# Nanobody substitutions against a MarR family regulator

The target was a MarR family transcriptional regulator from Cytophagales.

Target sequence: MTEQEFTILDELYFLTSYQDLSEAVGLEEAALLNSLKSLLEKKWIRCYKEADQELPYEDTDLEKDYARYYYLASKEGLLKHNQQ

Starting nanobody, numbered sequentially along the chain: QVQLQESGGGSVQAGGSLTLSCAASGYTSSIYRMGWFRQAPGKENEGVAAIFIRSGSPTYADSVKGRFTISRDNAKDTVYLRMNSLKPEDTAIYYCASKNREVSPGMGFGYWGQGTQVTVSS

Co-folded model of the target and the binder:
């Protein structure tokens, strides 16, 4: 787990929009996008199109749509975060 | 530093309503998110609702969606939790907590209030 991934997971105990996440963590957009891709691929976060509409990984298009999504830490992601 | 003070707890019958308040004082300009958590006897602490101070964006645990509303008054450095349609399982100590920019990542919410008891009788 990278330091950027750790910081992002700390913000995702509650469902969080990309815009709020970006402001909270203060990362450059490219770094945040790369970390979100890594976290989602590892299944440490879950992705939502709307507050009640989770998207499976294969239905996401992070390269184009990352800023329109909401993110939430998964149980596995929280366990990995708490082991640091 | 930051101090958080909850108020508004009490006893109500099932189906009733309460509004909790959390007033922040001290270095409140560092606060970017506030939340409500609860702990029932013998259970782990659970997140109930949270709000980003700047955007006002709220989020809720599934168990309280449609019944609870979190809001903020930034001029008073205060957040509220309006609780409607209360159930006996909502009985808990409710804690206000804040995330602050000066607190190290990985500790979740860095400052906590003392808690306020909410009791919902059947």
């Amino acid at each position: 787990m990278t330091e950027q991934e750790f910081t992002i997971l700390d913000e995702l105990y509650f469902l969080t929009s990309y815009q709020d996440l970006s402001e909270a963590v203060g990362l450059e957009e490219a770094a945040l996008l790369n970390s979100l891709k890594s976290l989602l691929e590892k299944k440490w976060i879950r992705c939502y199109k709307e507050a009640d509409q989770e998207l499976p990984y294969e239905d996401t298009d992070l390269e184009k749509d990352y800023a329109r999504y909401y993110y939430l830490a998964s149980k596995e992601g929280l366990l990995k975060h708490n082991q640091q | 530093q930051v101090q958080l003070q909850e108020s508004g707890g009490g006893s109500v019958q099932a189906g009733g309503s309460l509004t909790l308040s959390c007033a922040a004082s001290g270095y409140t300009s560092s606060i970017y998110r506030m939340g409500w958590f609860r702990q029932a006897p013998g259970k782990e602490n659970e997140g109930v609702a949270a709000i980003f101070i700047r955007s006002g964006s709220p989020t809720y645990a599934d168990s309280v969606k449609g019944r609870f509303t979190i809001s903020r008054d930034n001029a008073k450095d205060t957040v509220y939790l309006r609780m409607n349609s209360l159930k006996p399982e909502d009985t808990a100590i409710y804690y206000c907590a804040s995330k602050n920019r000066e607190v190290s990542p990985g500790m979740g919410f860095g400052y906590w209030g003392q808690g306020t008891q909410v009791t919902v009788s059947s």

All structures and outcomes here are model predictions, and none was checked by experiment.

## Trial 1: Ala50→Gly + Phe52→Leu

In the nanobody's CDR2, Ala50 rested against target Phe14, and Phe52 against target Thr16 and Asp20. Shrinking both was predicted to be severely damaging, so the starting design remained the incumbent, the best design so far. The variant could not be placed reliably on the target, perhaps because it had lost too much packing surface.

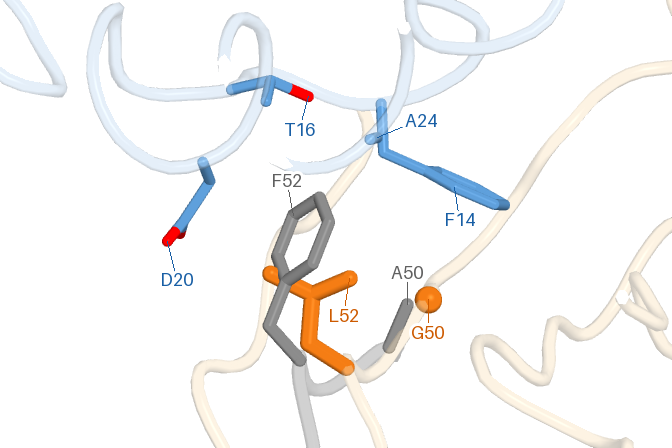
Ala50→Gly and Phe52→Leu near target Phe14, Thr16, Asp20 and Ala24, with old side chains gray, new ones orange and target residues blue. In every panel, a dashed line is a polar contact in that particular model; the discussion ignores those that don't recur across predictions.

## Trial 2: Phe52→Tyr + Gly106→Arg

Phe52 covered target Thr16 and Asp20, while Gly106 in CDR3 only grazed target Phe6 and Asp10. The pair was predicted to weaken binding greatly and was dropped. No dependable binding mode emerged. Either the added hydroxyl or a long side chain in place of glycine may have disturbed the fit.

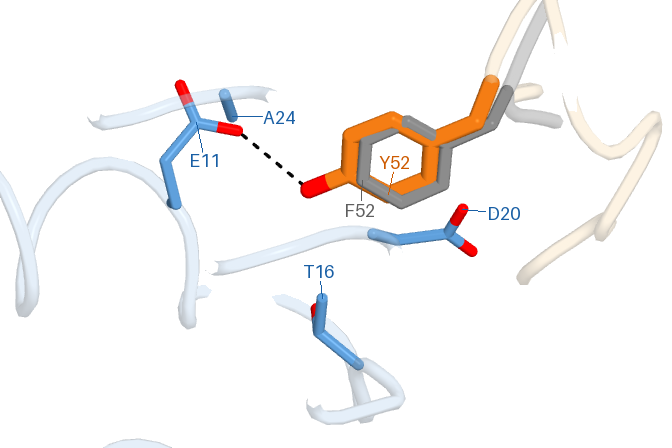
Phe52→Tyr near target Glu11, Thr16, Asp20 and Ala24.

## Trial 3: Ser55→Ile + Thr59→Leu

In CDR2, Ser55 hydrogen-bonded to target Asp20, and Thr59 lay against target Phe14. These substitutions were predicted to be highly damaging, and the incumbent stayed. The variant's position was uncertain. Isoleucine has no hydroxyl to offer a carboxylate, which may account for part of the loss.

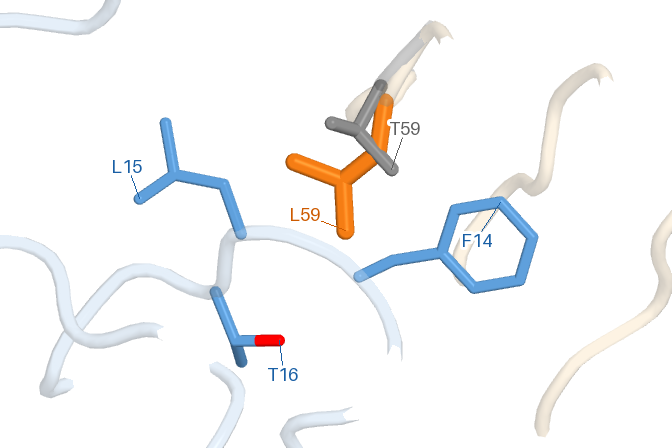
Thr59→Leu near target Phe14, Leu15 and Thr16, with the variant laid onto the earlier pose.

## Trial 4: Phe52→Tyr + Phe109→Val

Phe52 met target Thr16 and Asp20, and Phe109 in CDR3 met target Phe14. The variant was predicted to weaken binding and was set aside. Tyr52 kept the old packing and added a hydrogen bond to target Glu11. However, Val109 made no lasting contact, and the nanobody's Gly108 lost its backbone hydrogen bond to target Asp10. Valine was probably too short to replace the ring.

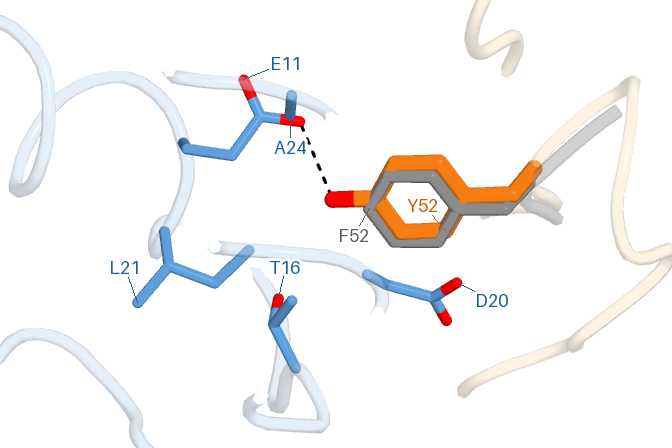
Phe52→Tyr near target Glu11, Thr16, Asp20, Leu21 and Ala24.

## Trial 5: Arg54→Lys + Gly108→Gln

Arg54 in CDR2 brushed target Glu23, and the backbone of Gly108 in CDR3 hydrogen-bonded to target Asp10. Together the substitutions were predicted to be damaging, leaving the incumbent in place. Lys54 packed against Glu23 and formed a salt bridge with it, but Gln108 held no stable contact. Losing the backbone bond may have outweighed the new charge pair.

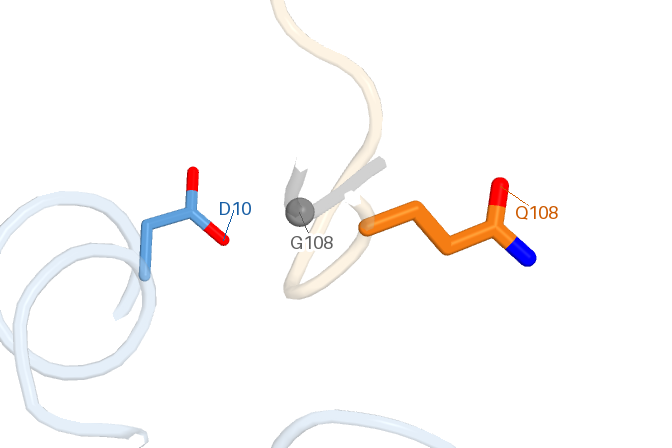
Gly108→Gln beside target Asp10.

## Trial 6: Gly106→Thr + Gly108→Asn

Of these CDR3 glycines, Gly106 skimmed target Phe6 and Asp10, and Gly108 bonded to Asp10 through its backbone. Replacing both was predicted to weaken binding, and neither substitution was kept. Thr106 made no persistent contact, while Asn108 leaned on target Tyr13 without the bond to Asp10. The loop may have needed backbone angles that glycine adopts most easily.

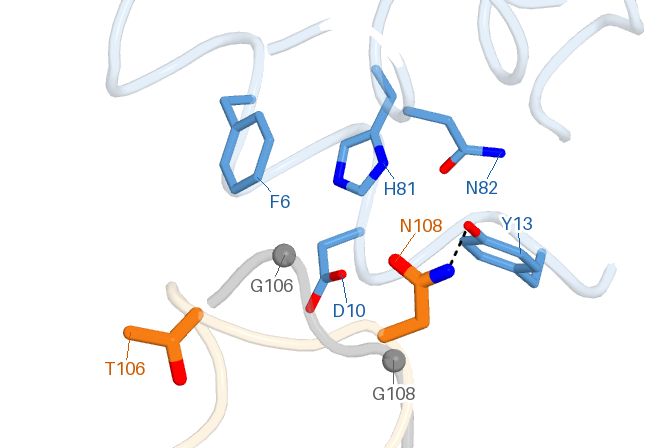
Gly106→Thr and Gly108→Asn near target Phe6, Asp10, Tyr13, His81 and Asn82.

## Trial 7: Arg33→Lys + Gly108→Asp

Arg33 in CDR1 hydrogen-bonded to target Thr16 and the backbone of target Glu11, and Gly108 bonded to target Asp10. The combination was predicted to be very damaging and was discarded. It gave no trustworthy complex. Lysine lacks the broad hydrogen-bonding head of arginine, and Asp108 would have brought a negative charge near Asp10, so either could have contributed.

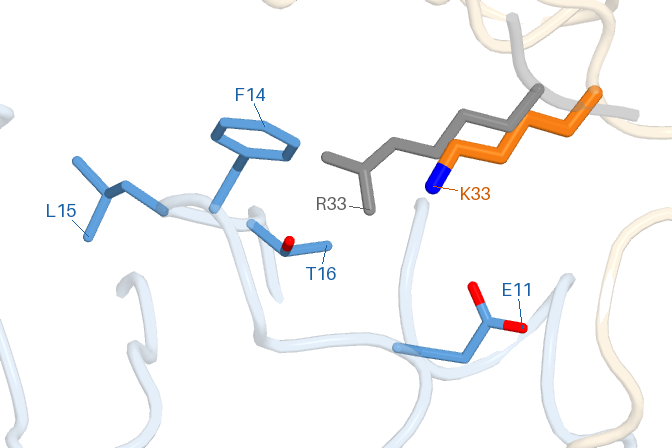
Arg33→Lys near target Glu11, Phe14, Leu15 and Thr16.

## Trial 8: Arg54→Lys + Met107→Phe

Arg54 made only slight contact with target Glu23, as did Met107 in CDR3 with target Asp10. This pair was predicted to strengthen binding, and the variant became the incumbent. Lys54 again packed and formed a salt bridge with Glu23, and the backbone of Phe107 hydrogen-bonded to Asp10. Both contacts plausibly helped. Since Lys54 also appeared in trial 5, Gln108 was the likelier liability there.

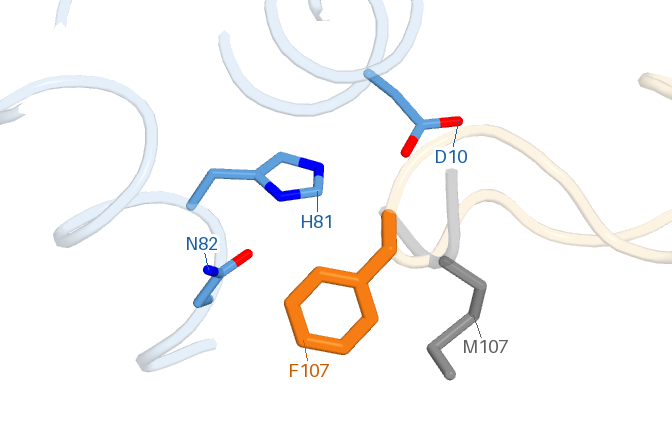
Met107→Phe near target Asp10, His81 and Asn82, with the old nanobody laid onto the new pose.

## Trial 9: Ile53→Leu + Pro105→Gly

Ile53 in CDR2 had no regular contact with the target, and Pro105 in CDR3 just reached target Phe6 and Thr7. The substitutions were predicted to be advantageous, and both were carried forward.

Neither new residue engaged the target steadily, but CDR3 contacts shifted. The nanobody's Ser104 gained a hydrogen bond to target Asp10, and Phe107 settled against target Tyr13. Meanwhile, Asp10 lost its salt bridge with Lys99 and its bonds to the backbones of Phe107 and Gly108. Replacing rigid proline may have let the loop reseat, though Leu53's share was unknown.

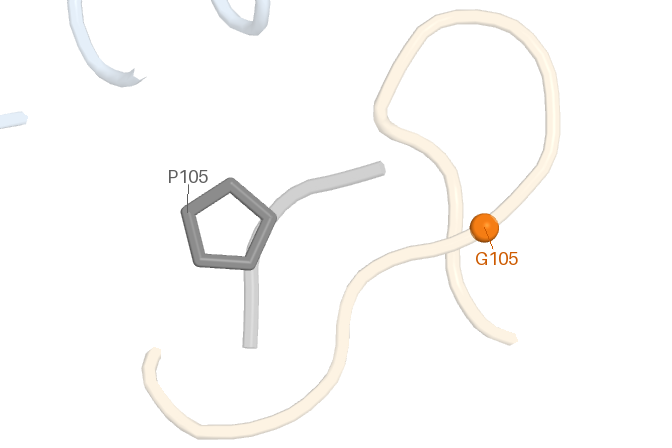
Pro105→Gly, with the old nanobody laid onto the new pose and no target residue close enough to draw.

## Trial 10: Tyr32→His + Thr59→Phe

Tyr32 in CDR1 hydrogen-bonded to target Glu11 and packed against it and Ala24. Thr59 touched target Phe14. The variant was predicted to strengthen binding and took over as the incumbent.

His32 and Phe59 kept the same partners. Elsewhere in the nanobody, Lys99 regained its salt bridge with target Asp10 but lost a bond to that residue's backbone. Lys54 picked up packing on target Glu23, and Arg101 on target Val25. Arg33 lost hydrogen bonds to target Thr16 and the Leu15 backbone. A larger, aromatic surface against Phe14 may have helped, but neither substitution was tried alone.

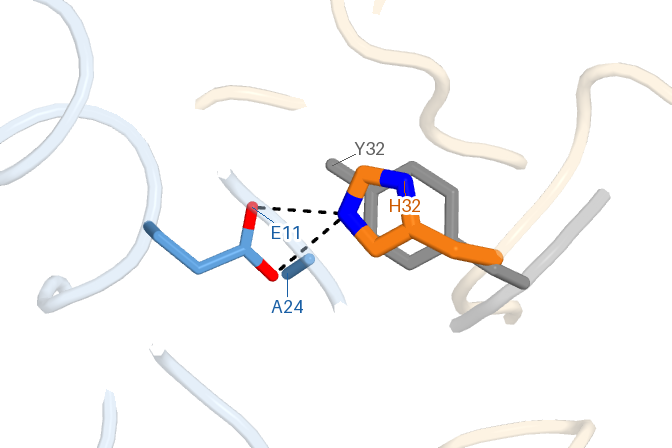
Tyr32→His near target Glu11 and Ala24.

## Trial 11: Phe52→Arg + Arg101→Gln

Phe52 lay over target Thr16 and Asp20. Arg101 in CDR3 hydrogen-bonded to the backbones of target Glu23 and Ala24 and packed against Ala24 and Val25. The pair was predicted to weaken binding sharply and was not kept. The model found no convincing placement. Although arginine might have paired with Asp20, losing the ring and shortening residue 101 probably cost more.

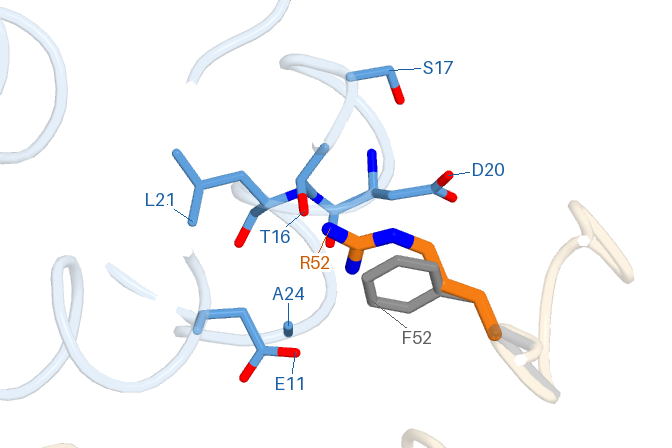
Phe52→Arg near target Glu11, Thr16, Asp20 and Ala24, with the variant laid onto the earlier pose.

## Trial 12: His32→Tyr + Lys99→Asn

His32 bonded to target Glu11 and packed against it and Ala24. Lys99 in CDR3 formed salt bridges with target Asp10 and Glu11 and also packed on Glu11. The variant was predicted to be severely damaging, so the incumbent stood.

Tyr32 reproduced the histidine's contacts, but Asn99 scarcely reached Glu11. The nanobody's Phe59 gained packing on target Leu15, while Lys54 and Arg101 lost theirs on target Glu23 and Val25, respectively. Removing the positive charge beside the acidic pair was a likely cause.

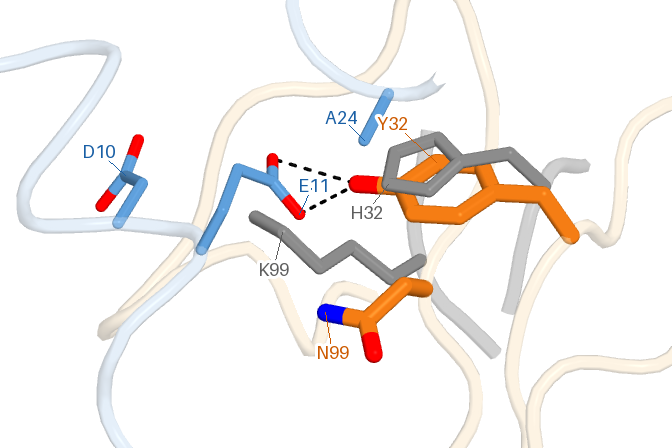
His32→Tyr and Lys99→Asn near target Asp10, Glu11 and Ala24.

## Trial 13: Ala50→Pro + Lys99→Asn

Ala50 sat against target Phe14, and Lys99 bridged target Asp10 and Glu11. These substitutions were predicted to weaken binding and were dropped. Pro50 still touched Phe14, and Asn99 hydrogen-bonded to Glu11. That neutral bond was probably a poor substitute for the salt bridges, though proline may also have strained the backbone.

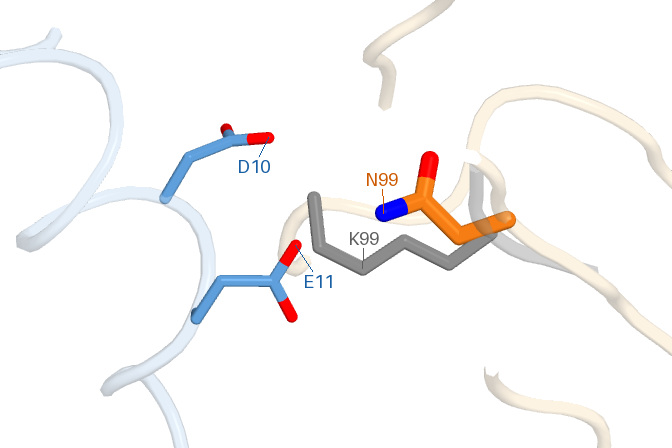
Lys99→Asn near target Asp10 and Glu11.

## Trial 14: Phe59→Leu + Lys99→Arg

Phe59 packed against target Phe14, and Lys99 paired with target Asp10 and Glu11. The combination was predicted to be highly damaging, and the incumbent was retained. Leu59 touched target Phe14 and Leu15, Arg99 packed and formed salt bridges with both acids, and the nanobody's Arg33 regained its bond to target Thr16. These contacts did not explain the loss, but they suggested that preserving charge was no guarantee.

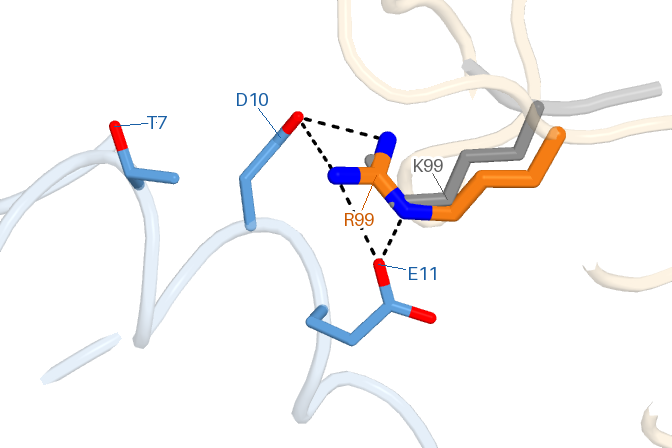
Lys99→Arg near target Thr7, Asp10 and Glu11.

## Trial 15: Phe107→Leu + Gly108→Phe

Phe107 rested on target Tyr13 and Phe14, while Gly108 by now only grazed target Asp10 and Tyr13. Moving the ring one position along was predicted to be damaging, and the variant was set aside.

Leu107 made no lasting contact, whereas Phe108 reached target Asp10, Tyr13, Leu78 and His81. The nanobody's Arg33 traded a salt bridge with target Glu11 for a hydrogen bond to Thr16. Its Phe37 and Phe59 gained packing on target Tyr13 and Leu15, respectively, and Arg101 lost packing on target Val25. The added contacts apparently did not make up for those lost.

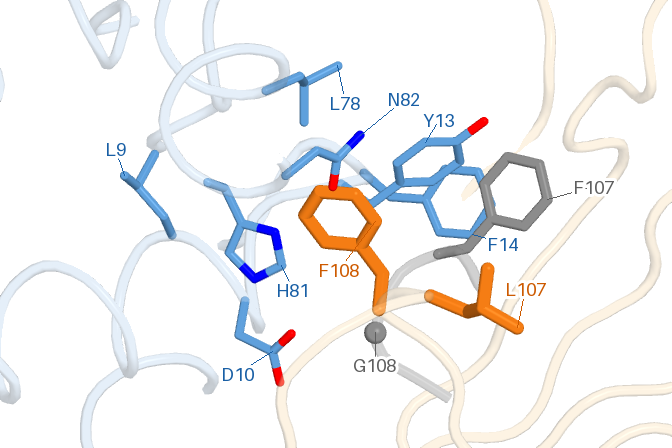
Phe107→Leu and Gly108→Phe near target Asp10, Tyr13, Phe14, Leu78 and His81.

## Trial 16: Phe52→Leu + Ser104→Gly

Phe52 covered target Thr16 and Asp20, and Ser104 in CDR3 hydrogen-bonded to target Asp10. The pair was predicted to weaken binding greatly and was discarded. As with Leu52 in trial 1, no reliable arrangement emerged. That repetition pointed to the missing ring, although losing the serine hydroxyl could also have mattered.

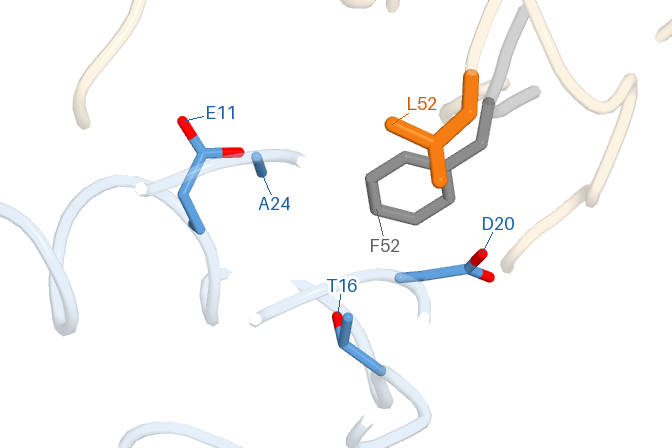
Phe52→Leu near target Glu11, Thr16, Asp20 and Ala24.

## Trial 17: Phe107→Tyr + Gly108→Asn

Phe107 packed against target Tyr13 and Phe14, and Gly108 lightly touched target Asp10 and Tyr13. The substitutions were predicted to be very damaging, leaving the incumbent unchanged. Neither new residue held a stable contact, and the nanobody's Arg101 lost its bond to the backbone of target Ala24. The more polar pair may have displaced CDR3 from the aromatic patch.

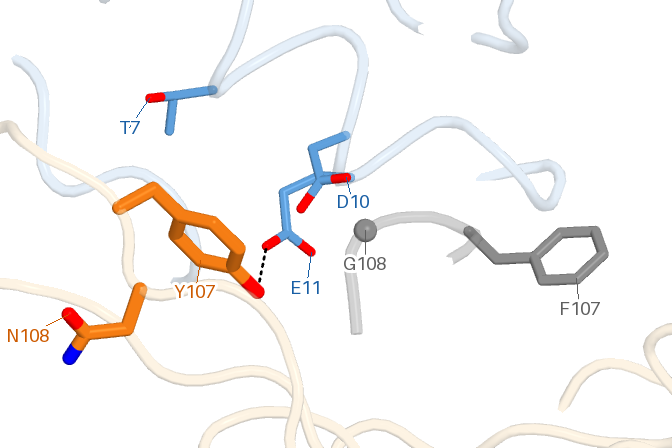
Phe107→Tyr and Gly108→Asn near target Thr7, Asp10 and Glu11, with the old nanobody laid onto the new pose.

## The final design

The best design came from trial 10 and carried Tyr32→His + Ile53→Leu + Arg54→Lys + Thr59→Phe + Pro105→Gly + Met107→Phe. It was predicted to bind much more strongly than the starting nanobody, and its interface was modelled with confidence.

Final sequence: QVQLQESGGGSVQAGGSLTLSCAASGYTSSIHRMGWFRQAPGKENEGVAAIFLKSGSPFYADSVKGRFTISRDNAKDTVYLRMNSLKPEDTAIYYCASKNREVSGGFGFGYWGQGTQVTVSS

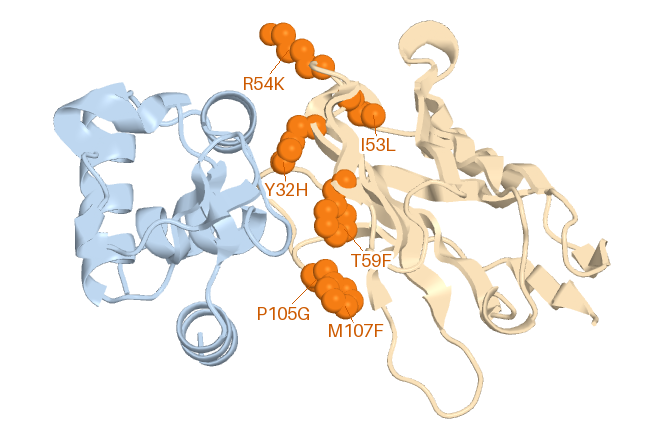
The final complex, with the target pale blue, the nanobody pale orange and side chains that differ from the start as orange spheres.

## What the target wants from a binder

The predictions favored positive charges and hydrogen-bond donors facing the target's acidic helical residues. The nanobody's Lys99 paired with target Asp10 and Glu11, supported by Ser104 at Asp10 and by His32 and Arg33 at Glu11. The small hydroxyl side chains of Ser55 and Ser57 met target Asp20, and Lys54 paired with target Glu23. Arg101 reached the target backbone at Glu23 and Ala24 and lay against Ala24 and Val25.

Around the target's loop residue Phe14, the predictions favored a largely aromatic surface, supplied by the nanobody's framework Phe37 together with Ala50, Phe59, Phe107 and Phe109. Phe107 also covered target Tyr13, and Phe52 lay across target Thr16 and Asp20.

Every variant that replaced Phe52, Lys99 or Gly108 was predicted to weaken binding, even when it added contacts. Because substitutions always came in pairs, these were trends rather than isolated effects. The predictions favored keeping those residues and the glycine-rich stretch of CDR3, while avoiding smaller side chains in place of the rings around target Phe14 and any loss of positive charge beside target Asp10 and Glu11.